The surface this nanobody covers is a largely helical face of a heavy-metal-associated domain-containing protein from Xanthomonadaceae. Two helical stretches and the neighboring loops present aliphatic side chains, a phenylalanine and a glycine, alongside acidic and polar groups.

The target sequence is: MEFHVRASRPLPPLAIIEDALLAFDPASVVDLDLVQGLRVNAAIDAAQLVELLNGVGGHVLPDEVEQQPSVCCGGCSG

The starting nanobody is: QVQLQESGGGLVQPGGSLRLSCAASGFTESYYVTSWVRQAPGEGREWVSVISWRRGYTYYVDSVKGRFTIARDNVKNTLYLLMDSLKSDDTAVYYCAKLDISGRGGLTLYWGQGTQVTVSS

Folding the sequences together gives this model.
């Protein structure tokens, strides 16, 4: 699942977030986009993502996390 | 049963040093992120330092950079915060926190009881 997090408060360093996400889902991908904010692709639900981010020092609200529509992309074609 | 117990707090003069310890018991060999969090009277909680278990990344809030050091002893399963050049602004209750992350979709945030640090002449 893909999420965009547009936190109103500063987030912890990306390296800390990435390390926590990789412990949760070793196939996770995370980056920081200037427009979309923190982008997360991982086997996690929105509530768990909020808990993870806030557990490492974030101040993320549930409505700041937007789950993106599921799309078939390169993985589906091969 | 998972437990966190802080120790090492106390009264110290400005410029002094303290070492806080956080003993953890009941944890399995899961991945987790561990933190020192402080709360001064009438203020919210502030993450002072964070260390990730898997890759060992460390983070410090700007107000303590160069003065505080987070460290851990994997054999004793103990987290430390070495505090040097203490200032009155560092006065707070210091908590150890662990975000326990299981690869089976589990997330649990554990907190210790807190240890008081007072920096005053």
């Amino acid at each position: 699942m893909e999420f965009h997090v547009r936190a109103s408060r500063p987030l912890p360093p990306l390296a800390i977030i990435e390390d926590a996400l990789l412990a949760f889902d070793p196939a996770s991908v995370v980056d920081l986009d200037l427009v979309q904010g923190l982008r997360v692709n991982a086997a996690i639900d929105a509530a768990q993502l909020v808990e993870l981010l806030n557990g490492v020092g974030g101040h993320v609200l549930p409505d700041e996390v937007e789950q993106q529509p599921s799309v078939c992309c390169g993985g589906c074609s091969g | 049963q998972v437990q966190l117990q802080e120790s090492g707090g106390g009264l110290v003069q400005p410029g002094g040093s303290l070492r806080l310890s956080c003993a953890a018991s009941g944890f399995t060999e899961s991945y987790y992120v561990t933190s020192w969090v402080r709360q001064a009277p009438g203020e919210g909680r502030e993450w002072v330092s964070v260390i990730s278990w898997r890759r060992g990344y460390t983070y410090y809030v700007d107000s303590v950079k160069g003065r505080f050091t987070i460290a851990r002893d994997n054999v004793k399963n103990t987290l430390y915060l070495l505090m040097d050049s203490l200032k009155s602004d560092d006065t707070a209750v210091y908590y150890c926190a662990k975000l326990d992350i299981s690869g089976r979709g589990g997330l649990t945030l554990y907190w210790g009881q807190g240890t008081q640090v007072t920096v005053s002449s």

At the outset, the binder's CDR2 gathers S52, R54, R55 and Y57 around target D19. From CDR3, L99, I101 and L107 cover target A20, A23, F24, Q48, L52 and G55, while framework W47 rests on target V56 and G57. All structures and binding changes here come from a computational model, and none is measured. Each variant carries substitutions in the best binder so far, which I call the reference.

For the binder carrying Y31K/L99Y/S102R, predicted association is strongly disfavored relative to the reference. Binder Y31 originally lies against target A23 and L99 against target L52 and G55, while S102 has no steady partner. The variant cannot be placed reliably. A tyrosine may be too large to sit against the helix at G55, but the added charges could also contribute.

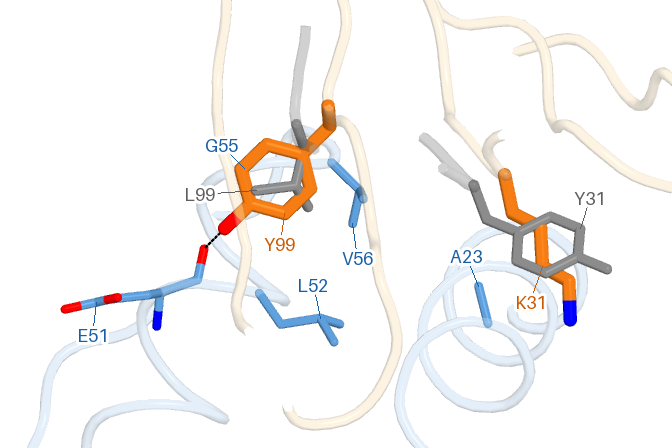
L99Y and Y31K near target A23, L52 and G55, with old side chains gray, new ones orange and target residues blue. The close-ups each come from a single predicted structure, whose polar contacts are dashed; the text counts only contacts that most of the models share.

With G56Y/L99S/G106L, modelled binding deteriorates sharply, again without a dependable pose. Serine gives up most of the nonpolar surface that leucine offers target L52 and G55. Meanwhile, binder glycines that only graze target D19 and F24 acquire bulky side chains, so lost packing and crowding are both plausible.

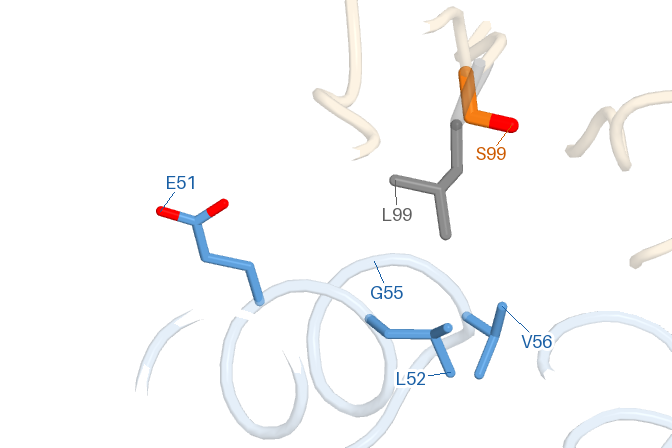
L99S, overlaid on the reference pose, beside target E51, L52, G55 and V56.

In the V50N/Y57W/L109H variant, the computed interaction is weaker than in the reference. Binder position 50 trades packing on target I16 for a hydrogen bond to the target V56 backbone. The tryptophan reaches target I16 and the histidine target E51, yet target D19 loses its packing with binder S52 and its bond to the R55 backbone. The new contacts apparently fail to repay those losses.

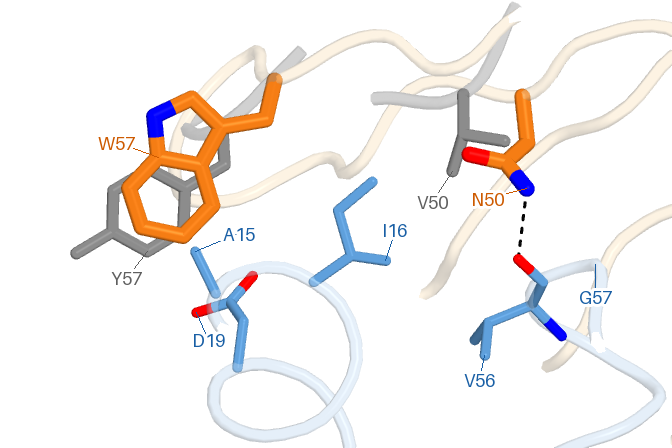
Y57W and V50N with target A15, I16, D19 and V56.

L99T/I101M/S102W is predicted to be highly unfavorable. It alters both the leucine on target L52 and G55 and the isoleucine on target A20, A23 and F24. Disturbed hydrophobic packing is a reasonable guess, though there is no trustworthy complex to inspect.

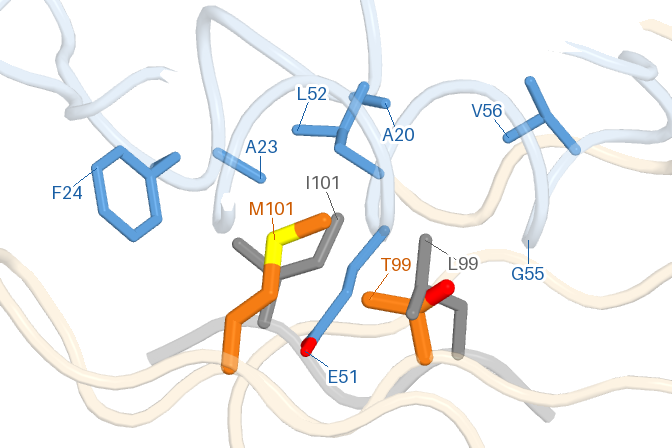
I101M and L99T with target A20, A23, F24, L52 and G55.

For S52T/R54L/R104G, expected association is on par with the reference, which stays. Threonine keeps the hydrogen bond to target D19 and adds packing on target I16, as does binder Y59 on the same isoleucine. Leucine covers target D19 and L22 just as arginine does, suggesting that the hydrocarbon portion suffices there. Binder position 104 remains without a steady contact.

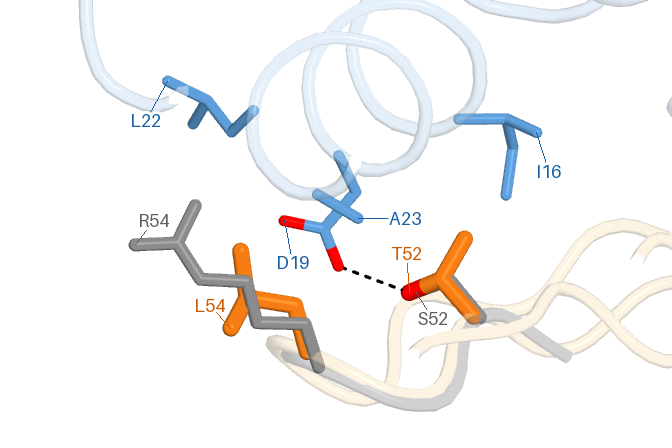
R54L and S52T with target I16, D19, L22 and A23.

With Y31V/R54P/Y57F, predicted binding is essentially unchanged. Phenylalanine preserves the packing on target A15 and D19, so the hydroxyl looks dispensable. Valine and proline only skim target A23 and D19, respectively, but binder W53 now meets A23, perhaps compensating. These substitutions are not retained.

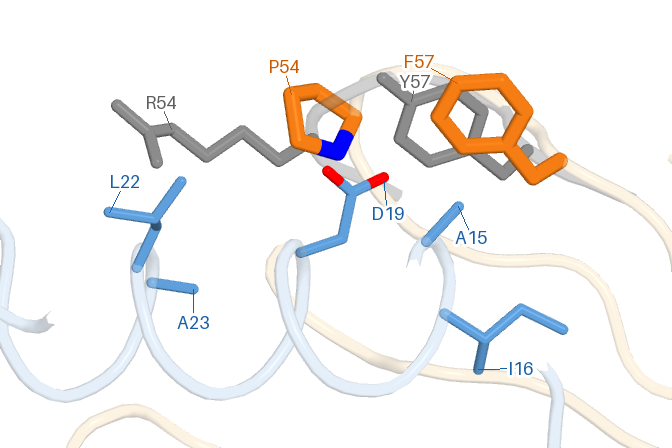
Y57F and R54P with target A15, D19, L22 and A23.

In the W53A/G106S/L107I variant, the modelled interaction is much stronger, and this becomes the reference. Where the tryptophan hardly reaches target D19, binder A53 bonds to it through the backbone. I107 keeps target F24, Q48 and L52 and adds E51, while S106 merely brushes Q48. Elsewhere, binder W47 gains packing on target G55 and a hydrogen bond to its backbone, and binder R54 picks up target A23. The whole face seems to seat better, although no single substitution can take the credit.

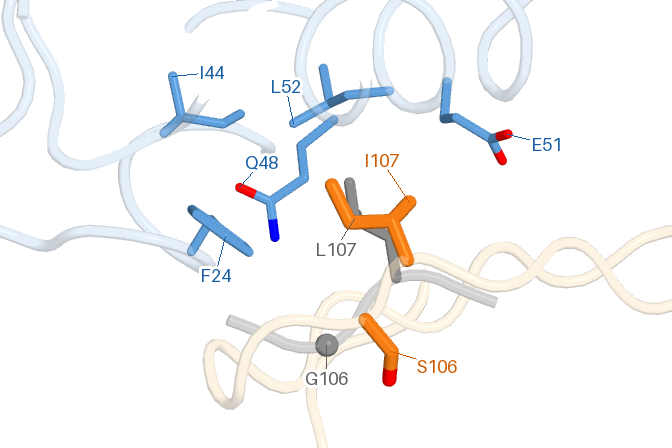
L107I and G106S with target F24, I44, Q48, E51 and L52.

S102I/R104G/G105K is computed to be unfavorable. Previously unengaged, binder position 104 forms a backbone-to-backbone hydrogen bond with target F24, and I102 lightly touches that residue. K105 keeps the backbone bond to target Q48, and binder R55 gains a salt bridge to target E18. However, binder W47 loses target G55 and binder A53 loses its bond to D19, which may outweigh the gains.

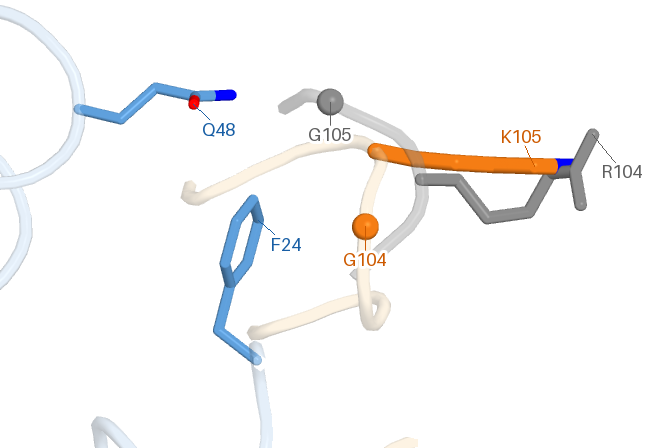
G105K and R104G with target F24 and Q48.

For the binder carrying R54I/R104G/G105K, predicted association about matches the reference, so nothing is carried forward. Isoleucine forfeits the salt bridge to target D19 but retains the backbone bond and the packing on target D19, L22 and A23. G104 again bonds to target F24 and K105 to target Q48, while binder R55 stops packing on D19. Gains and losses appear to cancel.

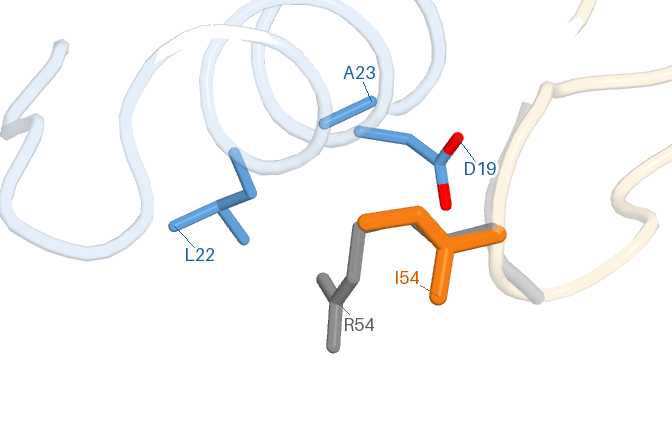
R54I with target D19, L22 and A23.

With R55K/Y59L/L99I, expected binding falls steeply, and no reliable arrangement emerges. In the reference, R55 engages target D19, Y59 covers target P13 and I16, and L99 meets target L52 and G55. These substitutions conserve charge or hydrophobic character, so reach and shape probably matter at one or more of the sites.

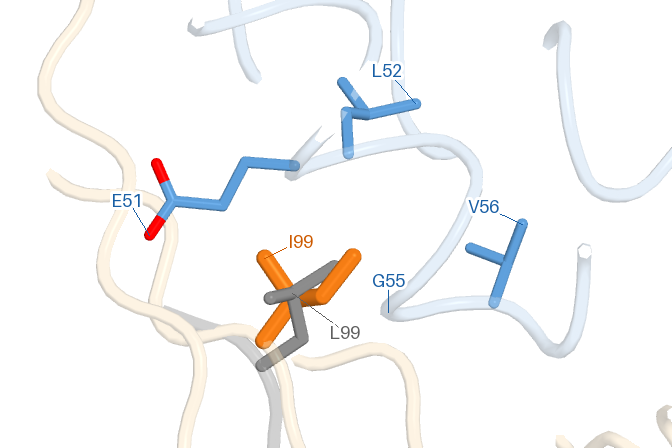
L99I with target E51, L52, G55 and V56.

In the R54I/S102I/R104G variant, the computed interaction is stronger, making it the new reference. I54 again preserves arginine's packing and backbone bond without the salt bridge to target D19. G104 bonds to the target F24 backbone and I102 grazes F24, although binder W47 loses its hydrogen bond to target G55. The two related variants containing G105K bring no gain, which hints that the lysine carries a cost, but no comparison isolates it.

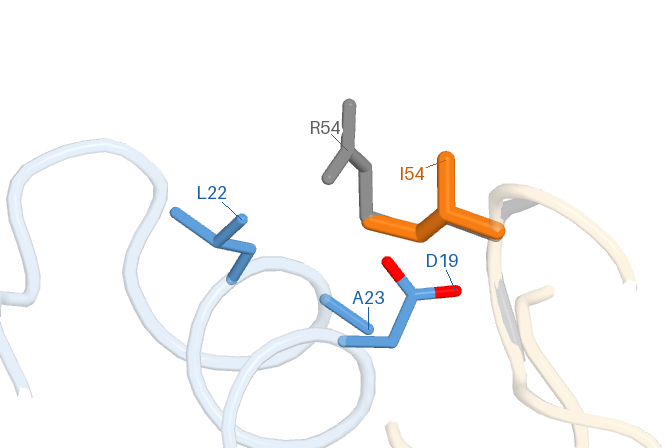
R54I beside target D19, L22 and A23.

Y57F/L99V/S106T is strongly unfavorable in the prediction. F57 still meets target A15 and V99 target G55, but T106 loses serine's faint contact with target F24 and Q48, and the bond from binder G104 to target F24 disappears. Since Y57F is tolerated in an earlier combination, I suspect the β-branched residues shift CDR3.

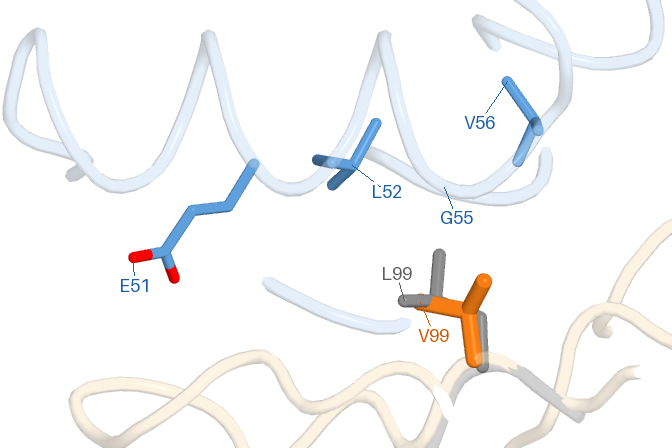
L99V with target E51, L52, G55 and V56.

For S52T/D100R/G103A, modelled association is favored over the reference, and all three substitutions are kept. T52 packs against target I16 and D19 but lacks serine's hydrogen bond. R100 has no steady partner, and A103, like the glycine, only skims target A23 and F24. Binder W47 recovers its bond to target G55, while binder R55 loses its packing and salt bridge with D19. These contacts do not readily explain the gain.

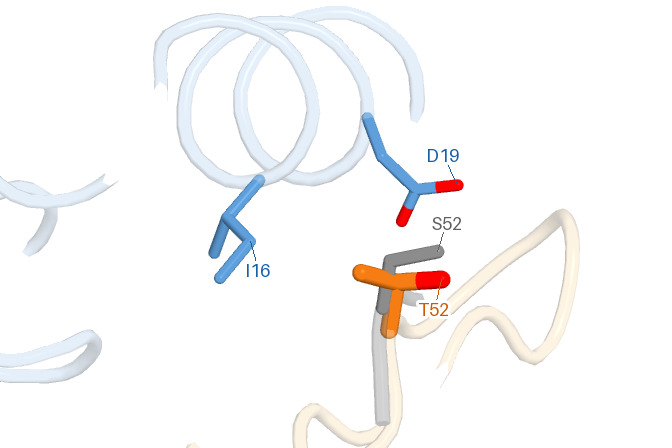
S52T with target I16 and D19.

With A53N/I54R/S106Y, predicted binding deteriorates severely. Binder R54 and R55 both form salt bridges to target D19, but the backbone bonds from positions 53 to 55 vanish, along with the isoleucine's packing on target L22 and A23. Y106 scarcely reaches target F24, and binder W47 loses its bond to target G55. Charge pairing seems a poor replacement for a backbone fitted closely around the aspartate.

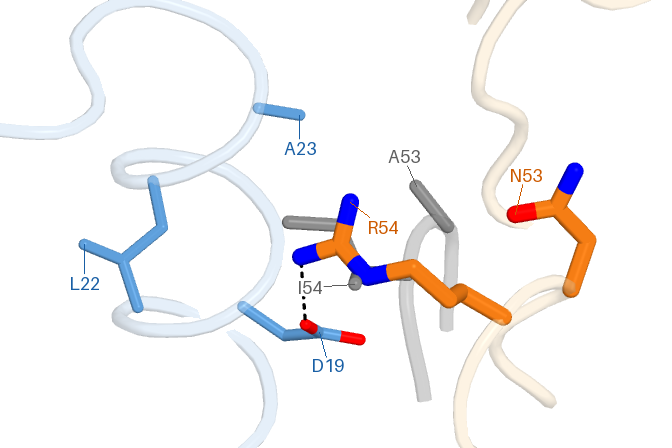
I54R and A53N with target D19, L22 and A23.

In the Y59I/G104Y/I107Y variant, the expected interaction is far weaker, with no credible pose. The substitutions remove the ring covering target P13 and I16, replace the glycine bonded to target F24, and put a large aromatic where isoleucine fits among target F24, Q48, E51 and L52. Any of these could be responsible.

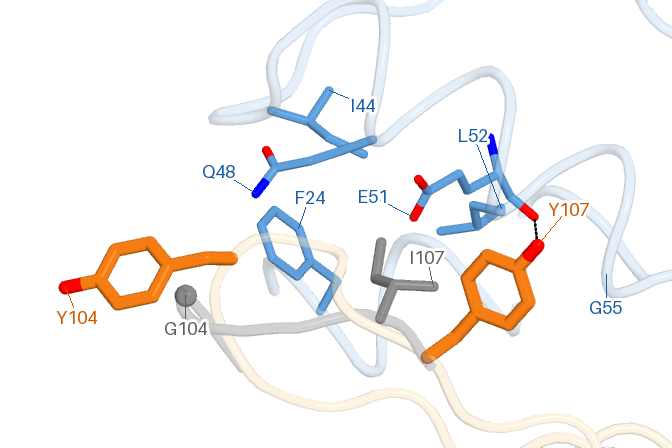
I107Y and G104Y with target F24, Q48, E51 and L52.

L99R/A103M/G104M is computed to be very unfavorable, and its placement is likewise uncertain. Arginine brings length and charge to the leucine's site on target G55, while the methionines may crowd a turn that runs close to target A23 and F24.

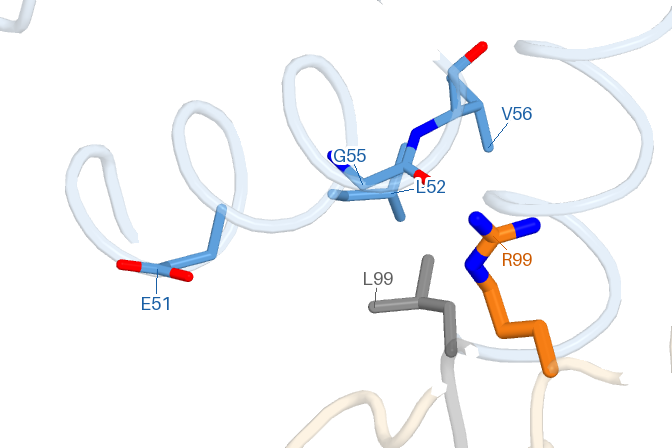
L99R with target E51, L52, G55 and V56.

The best design therefore combines W53A/G106S/L107I, R54I/S102I/R104G and S52T/D100R/G103A. It is predicted to bind far better than the starting nanobody, with a confidently modelled interface.

Its sequence is: QVQLQESGGGLVQPGGSLRLSCAASGFTESYYVTSWVRQAPGEGREWVSVITAIRGYTYYVDSVKGRFTIARDNVKNTLYLLMDSLKSDDTAVYYCAKLRIIAGGSITLYWGQGTQVTVSS

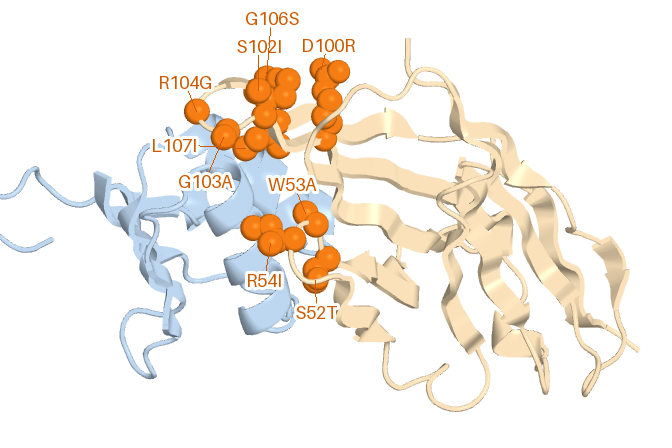
The final complex, with the target pale blue, the binder pale orange and side chains that differ from the start as orange spheres.

The predictions favor a binder that holds target D19 with the backbone of positions 53 to 55, with no apparent need for salt bridges. That arrangement goes with a small alanine at binder 53 and an aliphatic surface at 54 lying across target L22 and A23. Nearby, binder V50, T52 and Y59 cover target I16, while binder W47 lies over target G55 to G57.

In CDR3, they favor medium-sized aliphatic residues: leucine at 99 against target G55, isoleucine at 101 on target A20, A23 and F24, and isoleucine at 107 among target F24, Q48, E51 and L52. Glycines at binder 104 and 105 suit the backbone bonds to target F24 and Q48. They disfavor the combinations that put bulky residues at 103 or 106 or tyrosine at 107, and every variant that replaces L99 fares far worse. Because substitutions always come in groups, these positional preferences remain inferences.